The target is a halobacterial output domain-containing protein from Haladaptatus, and the sequence used here may cover just one of its domains.

Target sequence: MSNEDSPNSDDGDPPKGIQLQYDWSSTEPSTAVVETTAQAANCDHRELSPLYDSIDPDAFDAILARTRTNIDTTTSISFTYAGYSVTVHSTGTIHVAPV

The binder is a nanobody (VHH), which starts as: QWQLVESGGGLVQAGGSLRLSCTASGFTFRRSFMGWYRQTAGNEREWVAFIFPNGVTIYADSVKGRFTISRDNAKNTVYLQMNSLKPEDTAVYYCAALVRPGRRSPGDFPEYWGQGTPVTVSS

Backbone model:
């Protein structure tokens, strides 16, 4: 029985849009945006433009924390970062897709 | 002492429009993050829209394309233009300000609230 997941499908081509799930109690939304966008771009996060050029990361985290109080109501925040369309859901889901 | 004064709420028919205003004093408005929340009877308060000091706007999915938030720093005023109103938009709308006390706050920004302005959308 093989222990490898499927072969790396991200072997040098820019990926299509991706969706990842985070736990906002353990990961800051601003950190998750950078990490998920780096994965979509198939690069190290240090190669991306600084997030603050697109949105204030401390304010984004604070605002997202306020939107999480409505567990029965899904809300999302969308903006452009590093040439990608980023959507962050109060439930922990991040969608990143090429603009 | 800070103050947020809301106006513009009222009764409107479905499909109609309202413009809410919120005038601020007692803090540095142009550096504040301004927003709107709403609350329906029996439910928790729901975030509607935010506008950053640099003019970046973000919206809840339920209002995208219908609501527009804007600010006038010269008048210390934030607006919520609500178009194509639906009965489900009926709520008390609250103006909010998040004032940055410093960078890298581990908790929430200090939050100031208005008293709320009721909006009723009838069918």
């Amino acid at each position: 029985m093989s222990n490898e997941d499927s072969p790396n499908s991200d072997d040098g081509d820019p990926p299509k849009g991706i969706q990842l799930q985070y736990d906002w109690s353990s990961t800051e939304p601003s950190t998750a945006v950078v990490e998920t966008t780096a994965q979509a771009a198939n690069c190290d996060h240090r190669e991306l433009s600084p997030l603050y050029d697109s949105i204030d990361p401390d304010a984004f985290d604070a605002i997202l924390a306020r939107t999480r109080t409505n567990i029965d109501t899904t809300t999302s925040i969308s903006f452009t970062y590093a040439g990608y369309s980023v959507t962050v859901h109060s439930t922990g889901t991040i969608h990143v897709a090429p603009v | 002492q800070w103050q947020l004064v809301e106006s513009g709420g009222g009764l409107v028919q479905a499909g109609g429009s309202l413009r809410l205003s919120c005038t601020a004093s007692g803090f540095t408005f142009r550096r504040s993050f301004m927003g709107w929340y709403r609350q329906t009877a029996g439910n928790e308060r729901e975030w509607v829209a935010f506008i950053f000091p640099n003019g970046v706007t973000i919206y809840a999915d339920s209002v995208k394309g219908r609501f527009t938030i804007s600010r006038d720093n010269a008048k210390n005023t934030v607006y919520l233009q609500m178009n194509s109103l639906k009965p489900e938009d009926t709520a008390v709308y609250y103006c909010a300000a998040l004032v940055r006390p410093g960078r890298r706050s581990p908790g929430d920004f200090p939050e100031y609230w208005g008293q709320g302005t009721p909006v009723t959308v009838s069918s």

The site on the target combines a largely helical stretch, from Tyr52 to Thr69, with a strand from Ser76 to Phe79. Numbering runs sequentially along each chain and follows no antibody scheme. All structures and binding changes described here are computed predictions, not measurements. Each round mutates the best design so far, called the parent.

What happens when binder Phe33, in CDR1, is mutated to Asn? The starting design has no reliable placement on the target, so no contacts can be assigned to the phenylalanine.

Result: Predicted binding is stronger, and the mutant becomes the parent. Asn33 rests against target Ala59, which suggests that a small polar side chain fits where a ring does not.

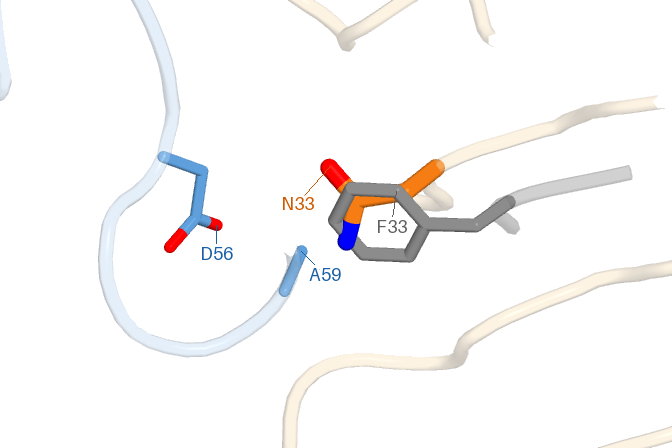
Phe33 to Asn, with the old side chain in gray, the new one in orange and target Asp56 and Ala59 in blue. Only one of the repeated predictions is pictured each time, with dashes for its possible hydrogen bonds; the text counts only contacts that most of the models share.

What does Arg100 to His do in the binder's CDR3? The arginine forms salt bridges with target Asp56 and Asp58.

Result: The modelled interaction is essentially unchanged, and the parent stays. His100 only grazes the two aspartates, so the salt bridges seem to add little in this design.

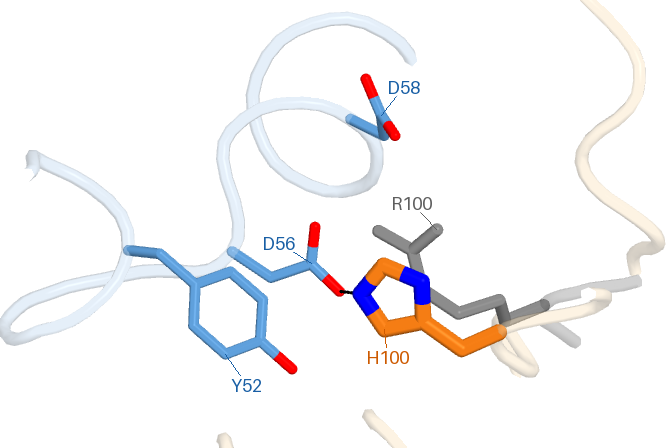
Arg100 to His, with target Tyr52, Asp56 and Asp58.

How does the binder fare with Phe50 to Trp, Ile58 to Glu and Leu98 to Ile together? In CDR2, Phe50 touches target Ile63 and Ile58 touches target Ile77. Leu98, in CDR3, meets target Ala59 and Ile63.

Result: The combination is computed to be highly unfavorable, and the binder has no dependable placement. Extra bulk or a charge against the target's isoleucines could be responsible, but the three effects cannot be separated.

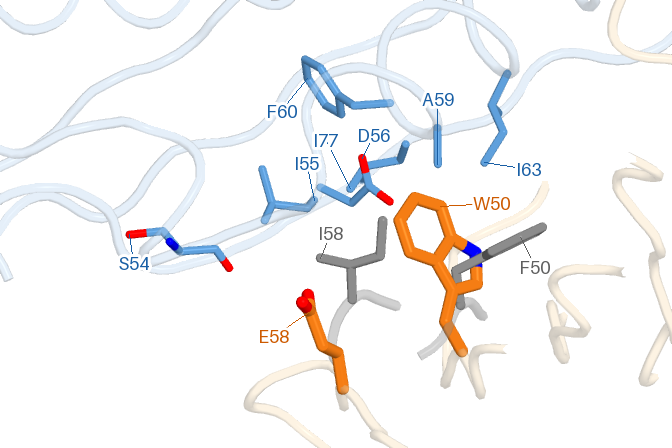
Phe50 to Trp and Ile58 to Glu, with target residues including Ile63 and Ile77.

What about Thr28 to Ile, Ser32 to Ala and Phe50 to Met? The first two, in the binder's CDR1, have no lasting contact with the target, while Phe50 lies against target Ile63.

Result: The modelled interaction gets much stronger, and all three mutations are carried forward. Met50 still meets Ile63, and Ile28 and Ala32 remain without a steady partner. Binder Arg100 gains contact with target Tyr52, while Leu98 leaves target Ile63. Flexible methionine may fit better, or the CDR1 mutations may help shape their loop, but no single change can take the credit.

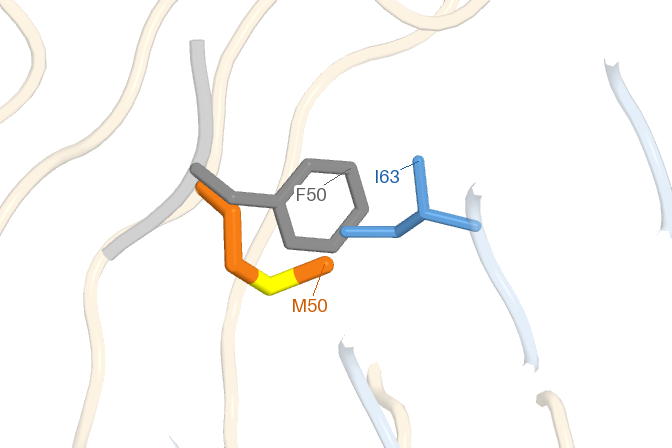
Phe50 to Met, with target Ile63.

What follows from combining Met50 to Trp, Arg100 to Asn and Phe109 to Thr? Binder Met50 touches target Ile63, and Arg100 touches target Tyr52 while pairing with Asp56 and Asp58. Phe109, in CDR3, sits against target Asp58 and Ala59.

Result: Predicted binding is much weaker, with no well-defined complex. Trp50 has now appeared in two poor combinations, which hints at crowding, although neither tests it alone.

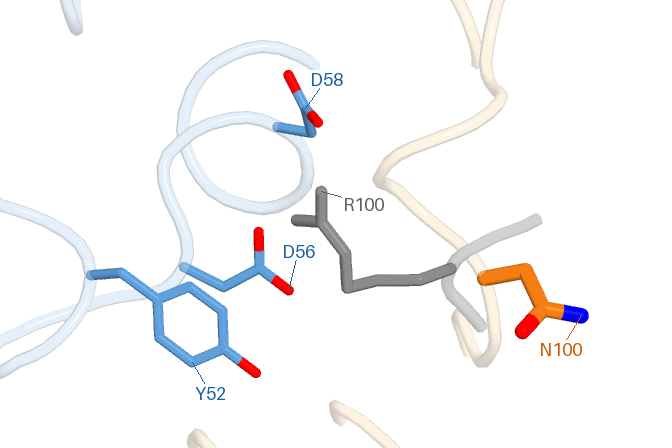
Arg100 to Asn, with target Tyr52, Asp56 and Asp58.

What is the effect of Phe109 to Tyr alone? This adds a hydroxyl to the binder ring that lies on target Asp58 and Ala59.

Result: The modelled interaction gets much weaker. Tyr109 touches target Ala62 instead, and the backbone of binder Gly102 gains a hydrogen bond to target Asp58. Binder Arg100 loses its contact with target Tyr52 and both salt bridges. The longer, more polar side chain probably cannot sit in the same place and disturbs CDR3.

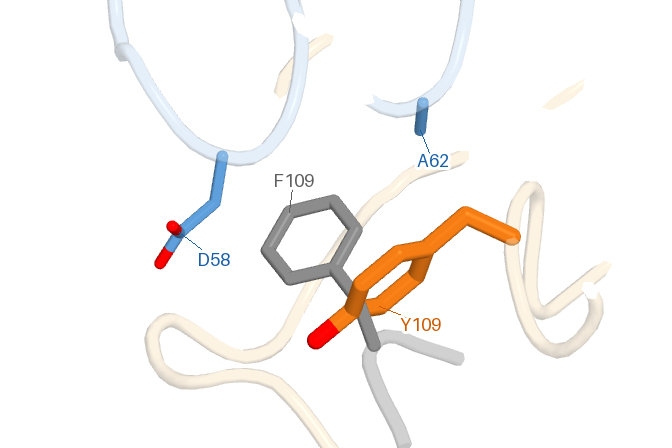
Phe109 to Tyr, with the old binder laid onto the new pose beside target Asp58 and Ala62.

How does Asn33 to His play out? In the current parent, binder Asn33 nestles against target Asp56 and Ala59 and hydrogen-bonds to the aspartate.

Result: The mutation is computed to be strongly unfavorable, leaving the binder's position uncertain. Histidine can form hydrogen bonds too, but its ring may be too bulky to stand in for the amide.

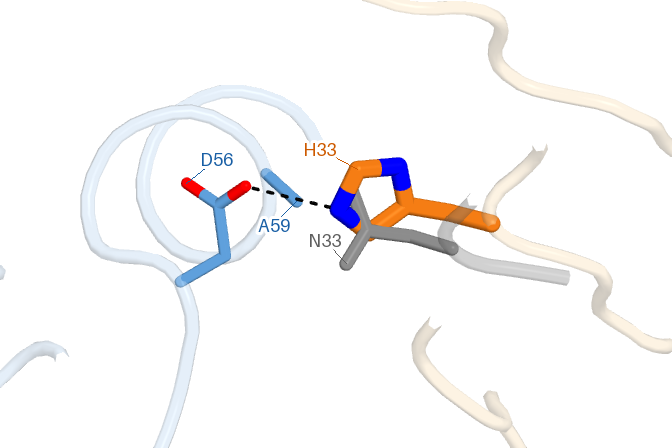
Asn33 to His, with target Asp56 and Ala59.

And Ile58 to Ser? This binder isoleucine makes a hydrophobic contact with Ile77 on the target's strand.

Result: Predicted binding is far weaker, and no convincing arrangement emerges. Serine is short and polar, so it likely leaves that hydrophobic surface uncovered.

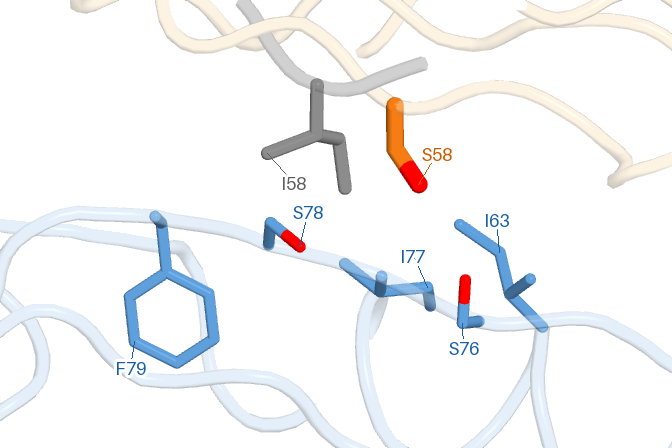
Ile58 to Ser, with target Ile63 and Ser76 through Phe79.

What comes of Phe52 to Pro in CDR2? The binder's ring rests on target Ile55 and Asp56.

Result: The modelled interaction gets far weaker, and the binder shifts. Pro52 touches target Asp56 and Ala59, binder Ile58 reaches target Ile55, and binder Asp61 gains contacts with target Ser76 and Ile77. However, binder Asn33 loses its hold on target Asp56, as does binder Tyr37 on target Arg66. The aromatic ring may help seat the whole interface, and the new contacts apparently do not make up for it.

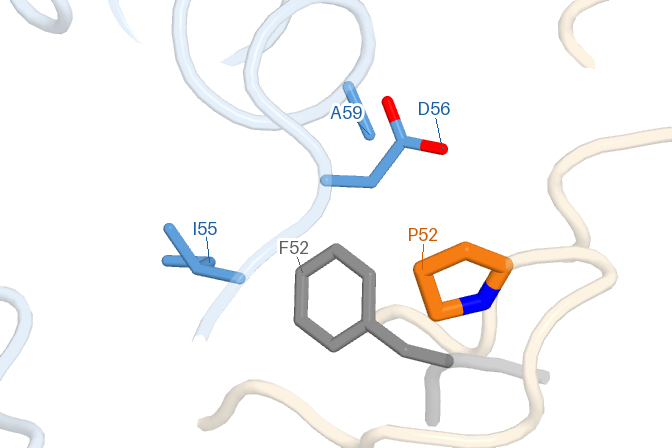
Phe52 to Pro, with target Ile55, Asp56 and Ala59.

What does Asn33 to Phe do in the present parent? It puts the starting residue in place of the binder amide that hydrogen-bonds to target Asp56 and touches Ala59.

Result: Predicted binding is much weaker, and the binder again lacks a reliable placement. Phenylalanine is larger and cannot supply that hydrogen bond, and either difference could matter.

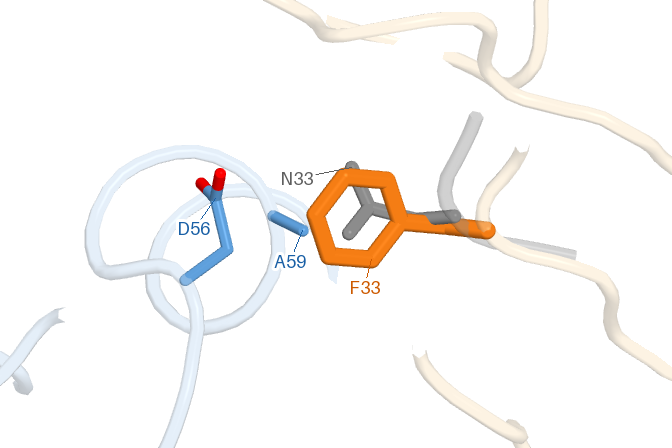
Asn33 to Phe, with target Asp56 and Ala59.

How does the binder respond to Ile58 to Leu? The side chain touching target Ile77 keeps its size but branches at a different carbon.

Result: The swap is computed to be very unfavorable. Leu58 touches target Ile77 and also Phe79, while binder Asn54 loses a hydrogen bond to the backbone of target Asp53. The new shape may nudge CDR2, though the contacts hardly explain so large a loss.

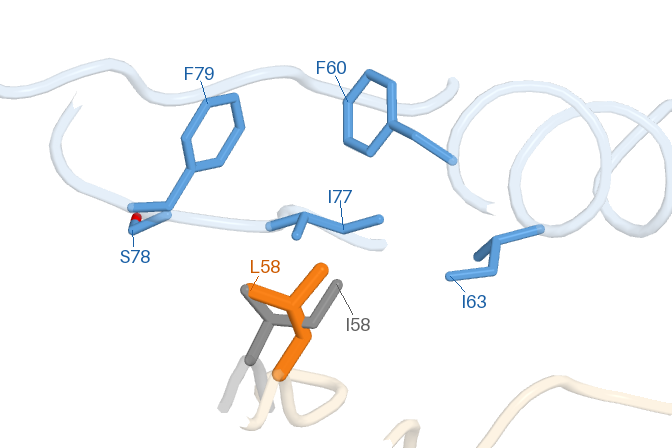
Ile58 to Leu, with target residues including Ile77 and Phe79.

What happens with Phe52 to Arg? A long, positively charged side chain replaces the binder ring on target Ile55 and Asp56.

Result: Predicted binding is far weaker, with no settled complex. Although arginine could in principle pair with the aspartate, this position seems to depend on a flat, nonpolar surface.

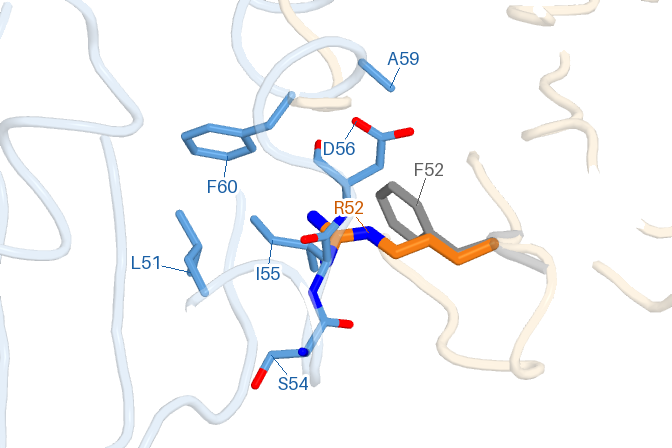
Phe52 to Arg, with the variant laid onto the parent's pose near target Ile55, Asp56 and their neighbors.

What do Phe52 to His, Tyr59 to Trp and Leu98 to Ile do together? Binder Phe52 lies on target Ile55 and Asp56, Tyr59 just brushes target Ser76, and Leu98 meets target Ala59.

Result: The modelled interaction gets much weaker, and the binder cannot be placed with confidence. Losing Phe52 is a plausible cause, given the single mutations there, but the other two may contribute.

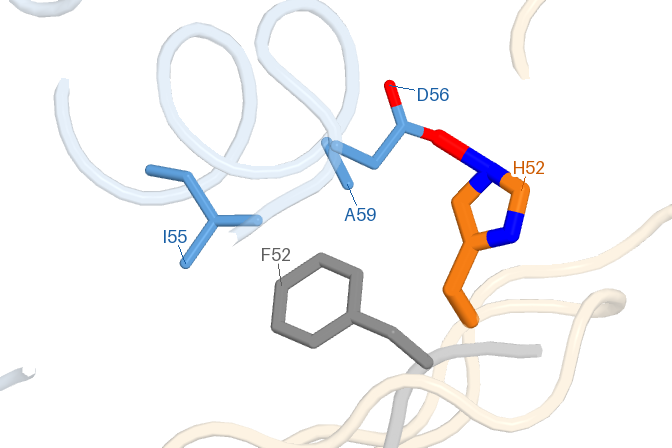
Phe52 to His, with target Ile55, Asp56 and Ala59.

What about Arg104 to Gly, in the binder's CDR3? This arginine has no persistent contact with the target in the parent.

Result: Predicted binding is about the same, and the parent keeps Arg104. Glycine finds no steady partner either, consistent with a side chain that contributes little here.

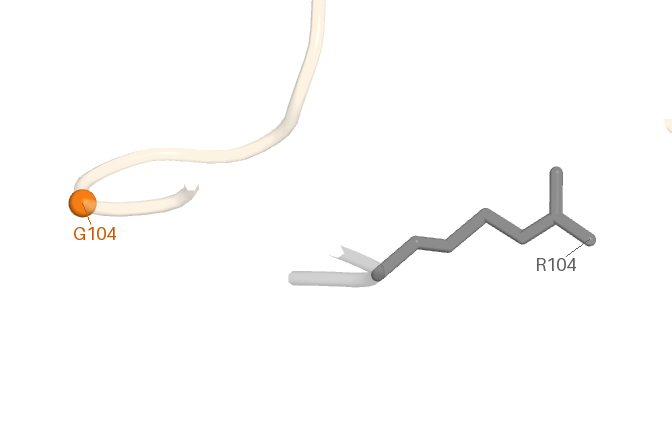
Arg104 to Gly, with the old binder laid onto the new pose and no target residue close enough to draw.

Where does Asn33 to Tyr lead? A ring bearing a hydroxyl replaces the binder amide that touches target Ala59 and hydrogen-bonds to Asp56.

Result: The modelled interaction gets far weaker, and the binder has no clear position. Tyrosine, like histidine, can donate a hydrogen bond, so size and shape are the likelier problem shared by the three rings tried here.

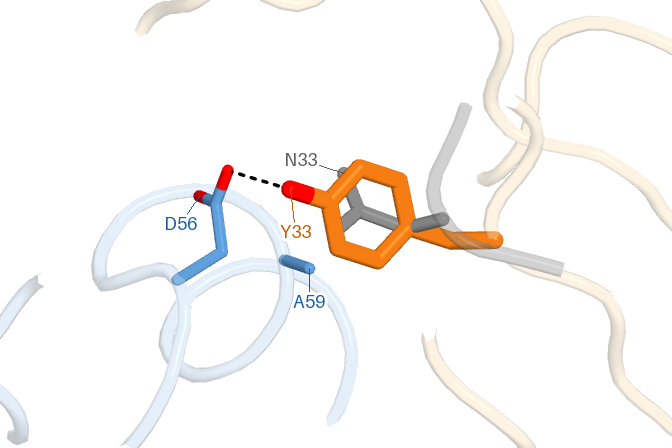
Asn33 to Tyr, with target Asp56 and Ala59.

How does Val56 to Asn affect CDR2? The binder's valine only skims target Ser54 and Ile55.

Result: The mutation is computed to be unfavorable. Asn56 hydrogen-bonds to the backbone of target Ser54, and binder Asp61 gains a backbone hydrogen bond with target Ser76. Meanwhile, binder Arg100 loses its salt bridge to target Asp58, and binder Trp113 leaves target Arg66. The new bonds may not repay those losses and the cost of taking an amide out of water.

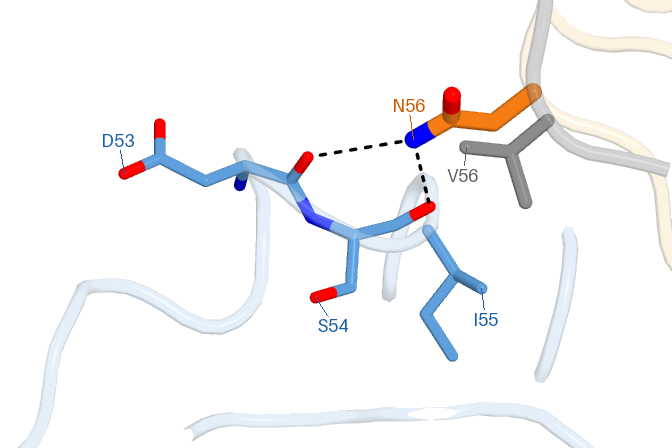
Val56 to Asn, with target Asp53, Ser54 and Ile55.

What does Phe109 to Leu do? A smaller, branched hydrophobic side chain replaces the binder ring on target Asp58 and Ala59.

Result: Predicted binding is stronger, and this mutant becomes the parent. Leu109 keeps both contacts, and binder Lys64 gains a hydrogen bond to target Ser76. An aromatic ring appears unnecessary, and a more compact nonpolar group may sit more easily against the helix.

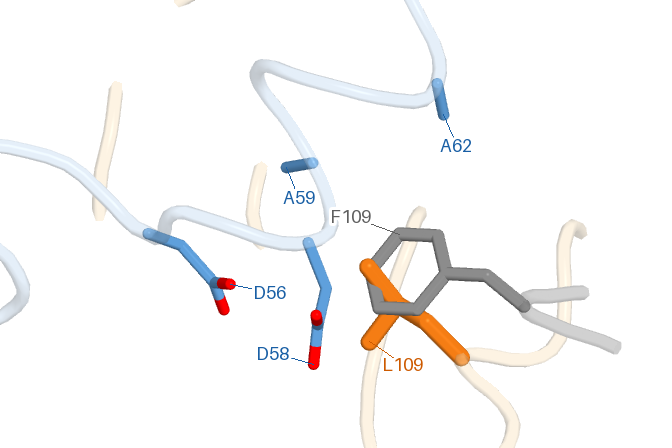
Phe109 to Leu, with target Asp56, Asp58, Ala59 and Ala62.

What is the effect of Glu111 to Asp in CDR3? The binder's glutamate forms a salt bridge with target Arg66, and aspartate carries the same charge on a side chain one carbon shorter.

Result: The modelled interaction gets much weaker. Asp111 has no lasting target contact, and the binder moves. Binder Lys64 trades target Ser76 for Ser78, and binder Asp108 meets target Ala62 and Ala65. Binder Asn54 loses its hydrogen bond to the backbone of target Ser54, and binder Asp61 stops resting on target Thr75. The charge probably needs glutamate's length to reach Arg66.

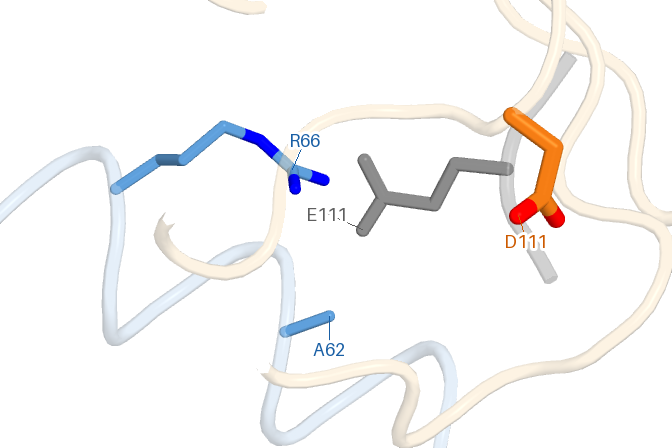
Glu111 to Asp, with target Ala62 and Arg66.

And Leu98 to Tyr? This binder leucine lies against the small side chain of target Ala59.

Result: The change is computed to be highly unfavorable. Tyr98 still touches Ala59, but the binder is displaced: its Tyr37 leaves target Arg66, and its Arg100 loses the salt bridges to target Asp56 and Asp58. The larger ring may act as a wedge between the two surfaces.

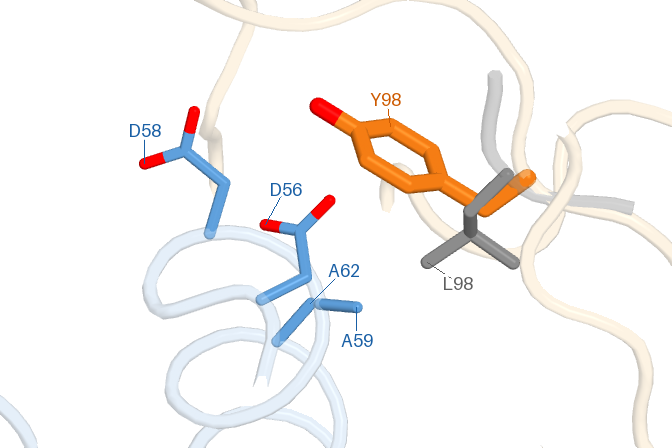
Leu98 to Tyr, with target Asp56, Asp58, Ala59 and Ala62.

The best design overall carries Thr28 to Ile, Ser32 to Ala, Phe33 to Asn, Phe50 to Met and Phe109 to Leu. Its predicted binding is much stronger than that of the starting design, and its interface is modelled with confidence.

Final sequence: QWQLVESGGGLVQAGGSLRLSCTASGFIFRRANMGWYRQTAGNEREWVAMIFPNGVTIYADSVKGRFTISRDNAKNTVYLQMNSLKPEDTAVYYCAALVRPGRRSPGDLPEYWGQGTPVTVSS

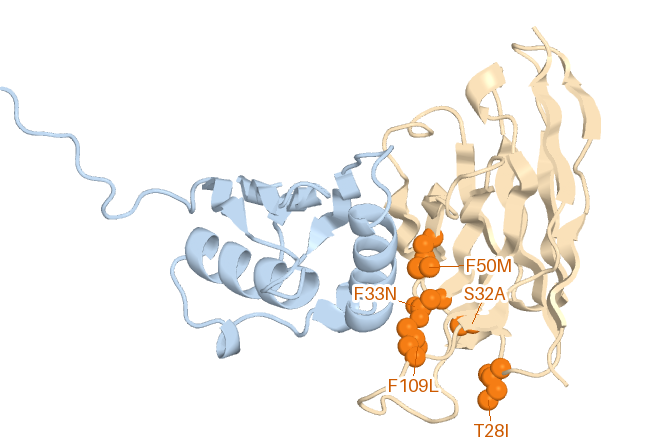
The whole final complex, with the target in pale blue, the binder in pale orange and the side chains that differ from the start as orange spheres.

What does this target want from a binder? Around target Ile55, Asp56 and Ala59, the predictions favor a small hydrogen-bonding amide at binder position 33 and a nonpolar aromatic ring at 52. They also favor medium-sized hydrophobic side chains: Ile58 against target Ile77, Leu98 and Leu109 against target Ala59, and Met50 against target Ile63, although methionine is tested only alongside the mutations at 28 and 32.

Among the charges, binder Glu111 appears to need its full length to pair with target Arg66. Binder Arg100 complements target Asp56 and Asp58, though histidine does about as well in an early parent. In the final model, binder Asn54 hydrogen-bonds to the target's backbone, and the framework joins in, with Tyr37 and Trp113 on target Arg66, Trp47 on target Ile63 and Ile77, and Asp61 and Lys64 bonding to target Ser76.

The predictions argue against aromatic rings at binder position 33, tyrosine at 98 or 109, asparagine at 56, the tested replacements for Phe52 and Ile58, and possibly tryptophan at 50. Shape seems to matter as much as chemical class, since even Ile58 to Leu and Glu111 to Asp make predicted binding much weaker.